# Nanobody changes against 7,8-dihydroneopterin aldolase

A phenylalanine sits in a loop between two helices of bacterial 7,8-dihydroneopterin aldolase, an enzyme of folate biosynthesis. That loop and its flanking helices form the site for the nanobody studied here. Every structure and outcome below comes from computer modelling, and none has been measured in the laboratory.

Target sequence: MQNFDLLHVRQIRAYGYTGLLPEERRLGQWFEVDLSLWLDLAPAAASDVIAETFDYVQAVTAVQELIQTQSFQLIETLAEAIAQLSLADPRIQQVRVQLTKLTPPIANFSGCVTVELTRSPASSHPSGNSRYLERVQPS

Starting nanobody: QVQLVESGGGLVQPRGSLRLSCAASGFDFGRYLMSWYRQAPGKEREMVSTIDGSERFINYSDSVKGRFTISRDNAKNTVYLHMNSLKPEDTAVYYCNALGLSGSPWGQGTQVTVSS

The predicted pose of the binder on its target:
């Protein structure tokens, strides 16, 4: 029924201090973020007006600033923060965040670690009475 | 033009409480993560707390966790910092800021002084 378009912002890189180990929080490391943003691109495409487009420059800057200035123990927490930051624009119906720790401090491991999560805006409050399972159970 | 105006600071006794306010204008306040920072003389500015627009993500620095509470009122374009169990170490100028907002100036801040 509804079919949102998709905007990808790939390879957002920033140096940050999120990590479980004290040396990670002291020395930092590079992180990479890929965002997938579900939104309707038709208004911008039809009007060719800057005000109608999603501001992906601001999105990149905000994600980089978040990585650089906030420090968490878990990359899941950082990814959650990036998702909530991305959902601030009401045009975004869903975001998928892939957050990669590019050089994880794991002995004898030359790969990376990526957490991926998907979030939507707080569920539109049941403007209608969704009575089935919980509400309807009283009937 | 973006404006951030901090208020509510003052002189307070140890273990006392204060409530700081930050009035925001010139941008779509409800869409931004808002943070409180503080800077004591001779020290770097440090993050104190952060809250997102939907209030579903809230973070505190270890030094204030359990004593301070951040909140926001999007209808009034205001973010708050409720400070309890204050210590002399909390003495600083407190600032608010919006994460990722291009051209966001720092305000004058509000001085909090906890007597020793």
């Amino acid at each position: 029924m509804q079919n949102f378009d998709l905007l990808h912002v790939r390879q957002i890189r920033a140096y940050g201090y999120t990590g479980l180990l004290p040396e990670e929080r002291r020395l930092g490391q590079w992180f990479e973020v890929d965002l997938s943003l579900w939104l309707d691109l038709a208004p911008a495409a039809a009007s060719d007006v800057i005000a109608e487009t999603f501001d992906y420059v601001q999105a990149v800057t905000a994600v980089q600033e978040l990585i650089q200035t906030q420090s968490f123990q878990l990359i899941e927490t950082l990814a959650e923060a990036i998702a909530q930051l991305s959902l601030a624009d009401p045009r975004i119906q869903q975001v998928r965040v892939q957050l990669t720790k590019l050089t994880p401090p794991i002995a004898n491991f030359s790969g990376c670690v990526t957490v991926e999560l998907t979030r939507s805006p707080a569920s539109s409050h049941p403007s209608g009475n969704s009575r089935y399972l919980e509400r309807v159970q009283p009937s | 033009q973006v404006q951030l105006v901090e208020s509510g600071g003052g002189l307070v006794q140890p273990r006392g409480s204060l409530r700081l306010s930050c009035a925001a204008s010139g941008f779509d306040f409800g869409r931004y993560l808002m943070s409180w920072y503080r800077q004591a003389p001779g020290k770097e500015r440090e993050m104190v707390s952060t809250i997102d627009g939907s209030e579903r993500f809230i973070n505190y620095s270890d030094s204030v966790k359990g004593r301070f509470t951040i909140s926001r009122d999007n209808a009034k374009n205001t973010v708050y910092l409720h400070m309890n169990s204050l210590k002399p170490e909390d003495t600083a100028v407190y600032y608010c800021n919006a994460l990722g907002l291009s051209g966001s100036p720092w305000g004058q801040g509000t001085q909090v002084t906890v007597s020793s």

Residues are numbered sequentially along each chain, without an antibody numbering scheme. All changes are in the binder. Each mutant is built from and compared with the baseline, the best design so far.

## L33→I

What happens when a CDR1 leucine becomes its isomer? With L33→I, predicted binding is about the same, and the baseline stays.

L33 rests against target Q84, whereas isoleucine only grazes target L66, A81 and L85. The binder repositions, gaining a hydrogen bond from its Y37 to target E65 but losing contacts such as its F57 with target A81. Gains and losses appear to cancel.

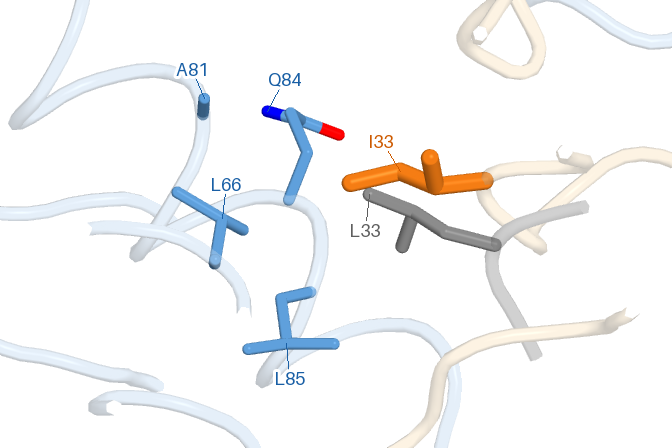
L33→I near target L66, A81, Q84 and L85, with the old side chain gray, the new one orange and target residues blue. The close-ups each come from a single predicted structure, whose polar contacts are dashed; the text follows the consensus of the predictions, so the two can differ.

## T50→I and L99→I

How do isoleucines in CDR2 and CDR3 fare together? The pair T50→I and L99→I is predicted to strengthen binding and becomes the baseline.

T50 only brushes target Q70, while I50 meets the ring of target F72, a natural partner for a nonpolar side chain. I99 keeps the leucine's contact with target L66 and adds Q70. In the adjusted pose, binder Y37 hydrogen-bonds to the backbone of target T69, although binder G100 loses its backbone bond to target Q58. Better nonpolar packing may explain the gain, but neither change can be credited alone.

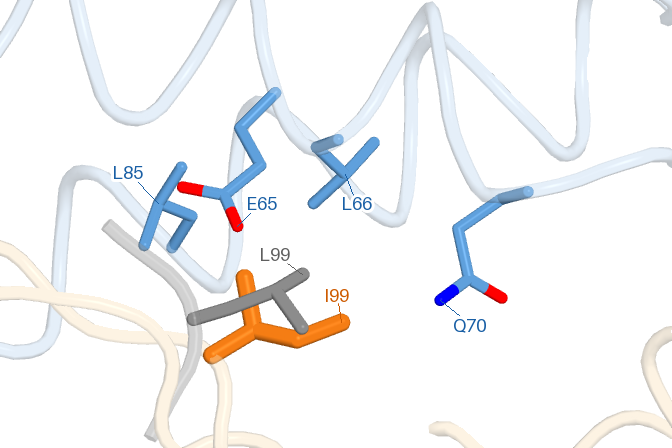
L99→I with target E65, L66, Q70 and L85.

## R56→K, I99→M and G100→Q

What comes of one change in CDR2 and two in CDR3? Predicted binding is much weaker with R56→K, I99→M and G100→Q, so all three are dropped.

R56 hydrogen-bonds to the backbone of target P121, but lysine finds no lasting partner. M99 keeps target L66 and trades Q70 for L85. G100 lies lightly against target A62 and L85, whereas glutamine presses on both, adds A59 and bonds to the S86 backbone. Meanwhile the binder moves, and its Y37 loses hydrogen bonds to target T69 and Q70. The new contacts seem a poor exchange for that grip on the target loop, though no single change can be blamed.

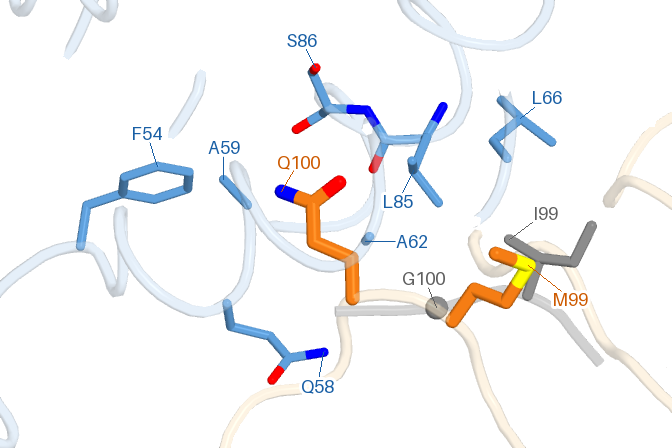
G100→Q and I99→M with target F54, Q58, A59, A62, L66, L85 and S86.

## G100→I

What does isoleucine do in place of this CDR3 glycine? G100→I is computed to be strongly unfavorable and is discarded.

Target A62 and L85, beside the glycine, might seem to invite a hydrophobic partner, yet the mutant yields no reliable model of the complex. A branched side chain may crowd the helices or prevent a backbone shape that glycine allows.

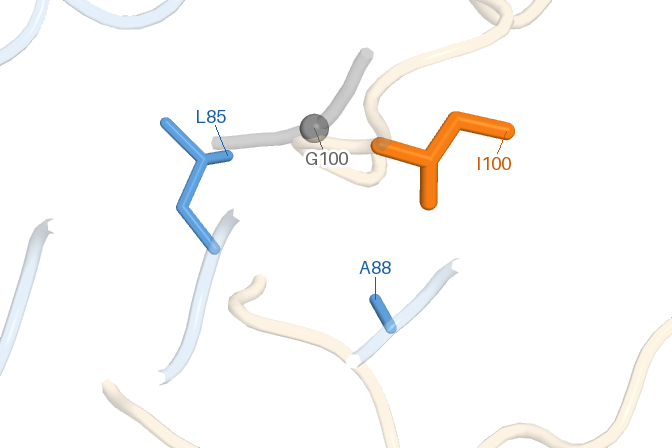
G100→I near target L85 and A88.

## F57→S

How does serine compare with phenylalanine in CDR2? F57→S is predicted to weaken binding greatly, and the baseline keeps F57.

The ring covers target T77, E80 and A81 along one helix. With serine, the binder cannot be placed with confidence. A small hydroxyl side chain offers little of that broad nonpolar surface, which suggests that the ring anchors the interface.

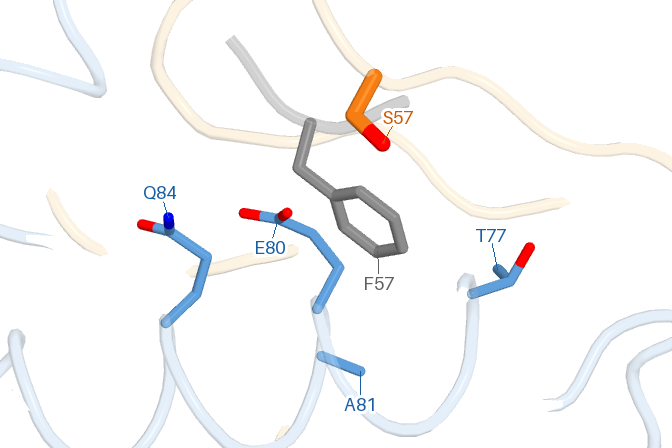
F57→S with target T77, E80, A81 and Q84.

## G100→S

What about a small side chain at position 100? G100→S is computed to be unfavorable, so glycine stays.

Serine makes fuller contact with target A62 and L85, but the binder settles differently. Its L101 leaves target A59 and L85, and its S104 loses a hydrogen bond to target E65. Since even serine carries a cost, glycine's flexibility or minimal size probably helps its CDR3 neighbors sit well.

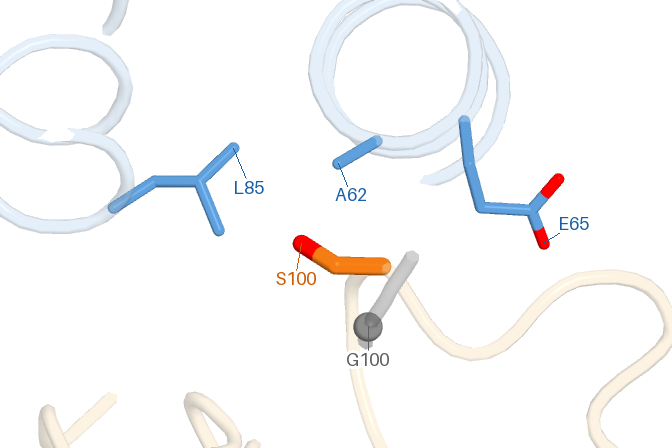
G100→S with target A62, E65 and L85, the old binder overlaid on the new pose.

## L101→M

What follows when the next CDR3 residue becomes methionine? Predicted binding is stronger with L101→M, which becomes the baseline.

Local contacts do not explain this: leucine touches target F54, A59, L85 and D89, while methionine merely skims target E65. The benefit may come from the accompanying repositioning, in which binder R31 forms a salt bridge with target D89 and binder M47 meets target Q70.

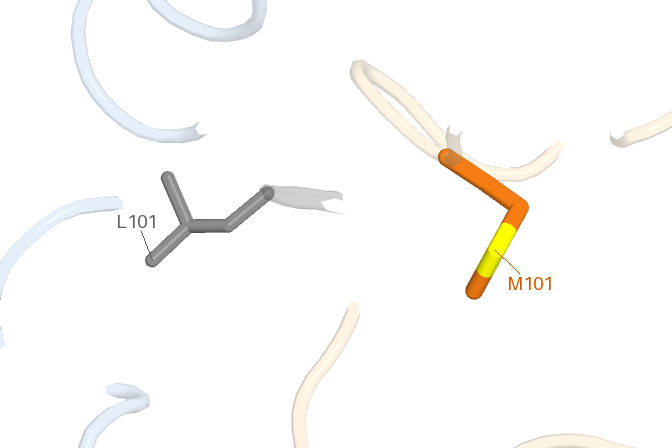
L101→M, with the old binder overlaid on the new pose and no target residue near enough to draw.

## L33→Y

What is the effect of an aromatic ring at CDR1 position 33? L33→Y makes predicted binding much weaker and is not kept.

In this baseline, L33 lies against target L85. Tyrosine leaves no trustworthy binding arrangement to inspect. Because isoleucine was tolerated earlier, the likely problem is fitting a long, rigid, polar-tipped side chain into a space suited to an aliphatic one.

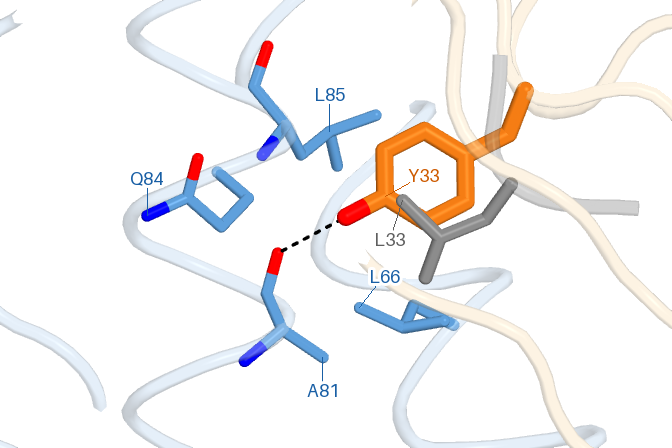
L33→Y with target L66, A81, Q84 and L85.

## R31→N

How does asparagine compare with arginine in CDR1? R31→N is predicted to weaken binding, leaving the baseline in place.

R31 spans target A88, D89 and P90, pairing its positive charge with D89. Short, neutral asparagine retains only A88. Binder N97 and the G100 backbone also lose hydrogen bonds to target E65. Losing the arginine's reach and charge plausibly costs this pose an attachment point.

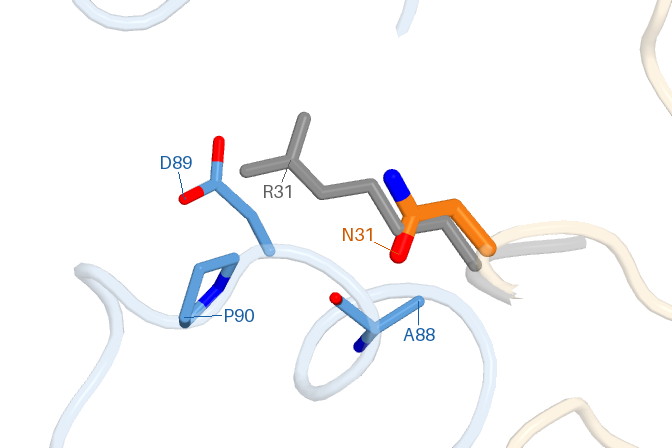
R31→N with target A88, D89 and P90.

## S35→A

What happens when serine 35, at the end of CDR1, loses its hydroxyl? S35→A is computed to be highly unfavorable and is set aside.

Serine makes only slight contact with target Q70, and alanine makes no consistent contact, which hardly accounts for so large an effect. However, binder Y37 also loses a hydrogen bond to target T69, I50 leaves target Q70, and R31 leaves target D89. The hydroxyl may help organize the polar surface facing the target loop.

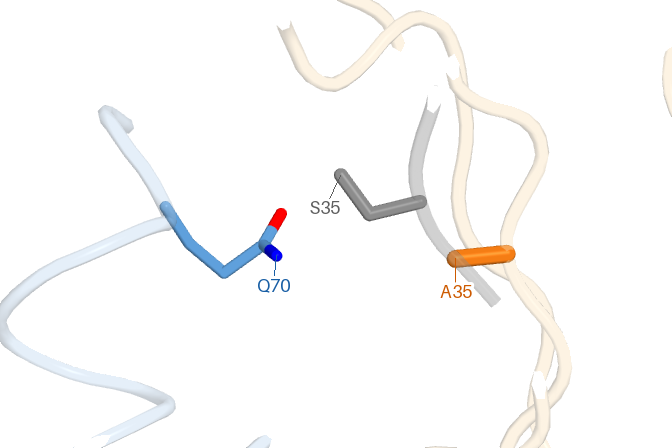
S35→A beside target Q70.

## R56→S

What does shortening the CDR2 arginine do? R56→S leaves predicted binding essentially unchanged, and the baseline retains arginine.

Here R56 touches target A122 and hydrogen-bonds to S124. Serine bonds to target Q84 instead, while a few contacts with target D89 and E65 lapse elsewhere. The new bond may offset the losses, and the reach toward the target's tail appears dispensable.

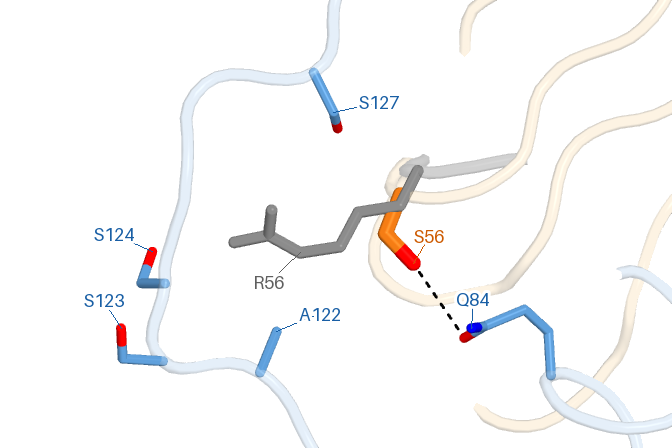
R56→S with target Q84, A122, S123, S124 and S127.

## S54→N

How does an amide compare with a hydroxyl at CDR2 position 54? S54→N is computed to be favorable and is carried into the baseline.

Serine has no regular partner on the target, whereas the longer asparagine hydrogen-bonds to the backbone of target L87. As the binder adjusts, its Y32 meets target Q58 and its L33 meets target L66. These additions seem to outweigh the loss of binder I50's contact with target F72 and binder D62's bond to target Q73.

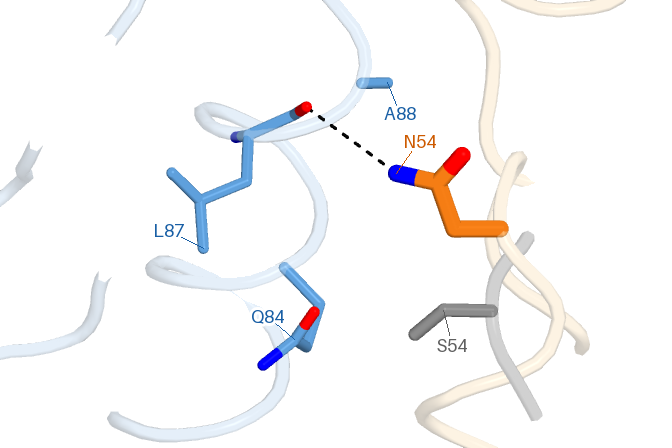
S54→N with target Q84, L87 and A88.

## R31→S

What does serine do at position 31? Predicted binding is weaker with R31→S, so the baseline keeps arginine.

R31 contacts target D89, but serine only just reaches target A88. The binder moves, its M47 and I50 meeting target F72 while its N54 loses the bond to target L87 and its Y32 leaves target Q58. As with asparagine, a short side chain seems to loosen the hold on this end of the helix.

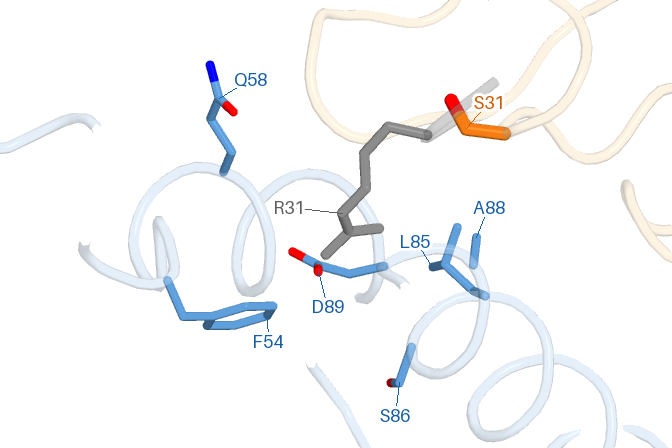
R31→S with target F54, Q58, L85, S86, A88 and D89.

## R31→S, I50→T and S102→G

What if that serine comes with changes in CDR2 and CDR3? Together, R31→S, I50→T and S102→G are predicted to strengthen binding, and this mutant becomes the baseline.

S31 again gives up target D89 for a glancing contact with A88. The restored T50 keeps isoleucine's contact with target Q70 and adds a hydrogen bond to it. G102 brushes target Q58, where serine had no persistent contact. In the new pose, binder S35 also bonds to target Q70 and binder Y37 to the target T69 backbone, while binder L33 leaves target L66 and L85.

Because R31→S alone is unfavorable in the models, the gain presumably depends on one or both of its companions. The polar network around target Q70 is a plausible source.

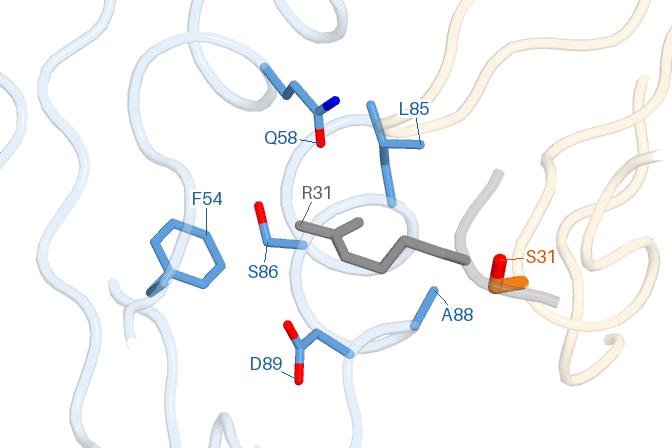
R31→S with target F54, Q58, L85, S86, A88 and D89.

## S31→G, G100→P and G102→L

What results from adding a glycine to CDR1 and replacing two in CDR3? With S31→G, G100→P and G102→L, predicted binding is far weaker, and none is retained.

The original residues only skim the target: S31 at A88, G100 at A62 and L85, and G102 at Q58. The mutant has no dependable docked structure. Proline's rigid backbone is a suspect, given the other results at position 100, but the three effects cannot be separated.

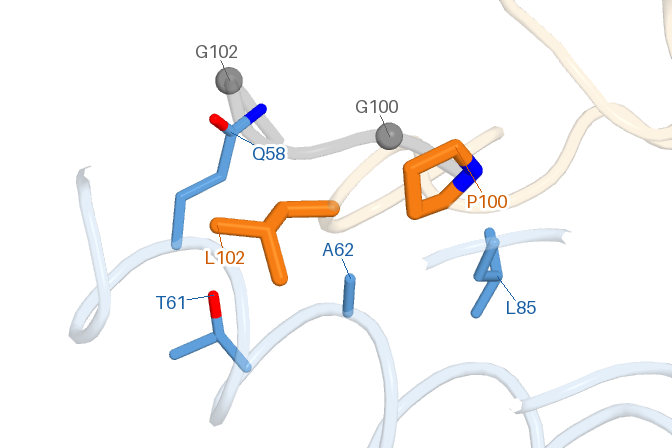
G100→P and G102→L with target Q58, T61, A62 and L85.

## What this target wants from a binder

The best design is the baseline produced by R31→S, I50→T and S102→G. It differs from the start by R31→S, S54→N, L99→I, L101→M and S102→G. Its predicted binding is much stronger, and its interface is modelled with confidence.

Final nanobody: QVQLVESGGGLVQPRGSLRLSCAASGFDFGSYLMSWYRQAPGKEREMVSTIDGNERFINYSDSVKGRFTISRDNAKNTVYLHMNSLKPEDTAVYYCNAIGMGGSPWGQGTQVTVSS

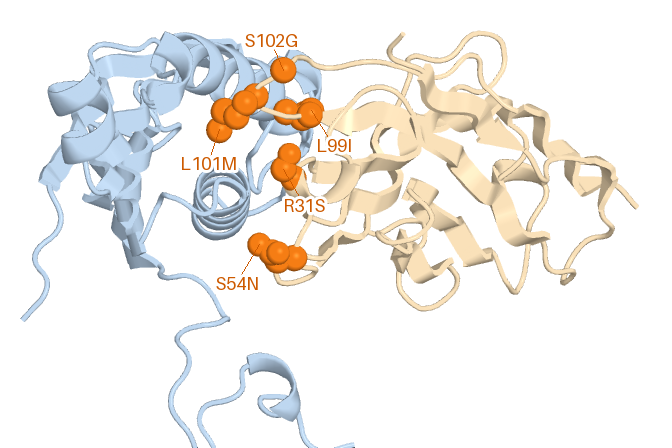
The final complex, with the target pale blue, the binder pale orange and side chains that differ from the start as orange spheres.

At the target loop, the predictions favor hydroxyl groups: binder S35, Y37 and T50 all hydrogen-bond to target Q70, and Y37 also bonds to T69. Binder D62 adds a bond to target Q73. Target F72 is covered by binder M47, N59 and F57, whose large aromatic ring also spans target T77, E80, A81 and Q84.

Along the helices, the models favor a flexible CDR3 with nonpolar side chains. Binder I99 sits among target A62, E65, L66 and L85, glycine follows, and M101 lies against target Q58 and A59, bonding to Q58 through its backbone. Binder N54 helps when introduced, although its bond to target L87 does not persist. Position 56 tolerates serine, and the value of arginine at 31 depends on the other residues.

The predictions argue against replacing binder G100, shrinking F57 to serine, removing the S35 hydroxyl, or putting a ring as bulky as tyrosine at position 33.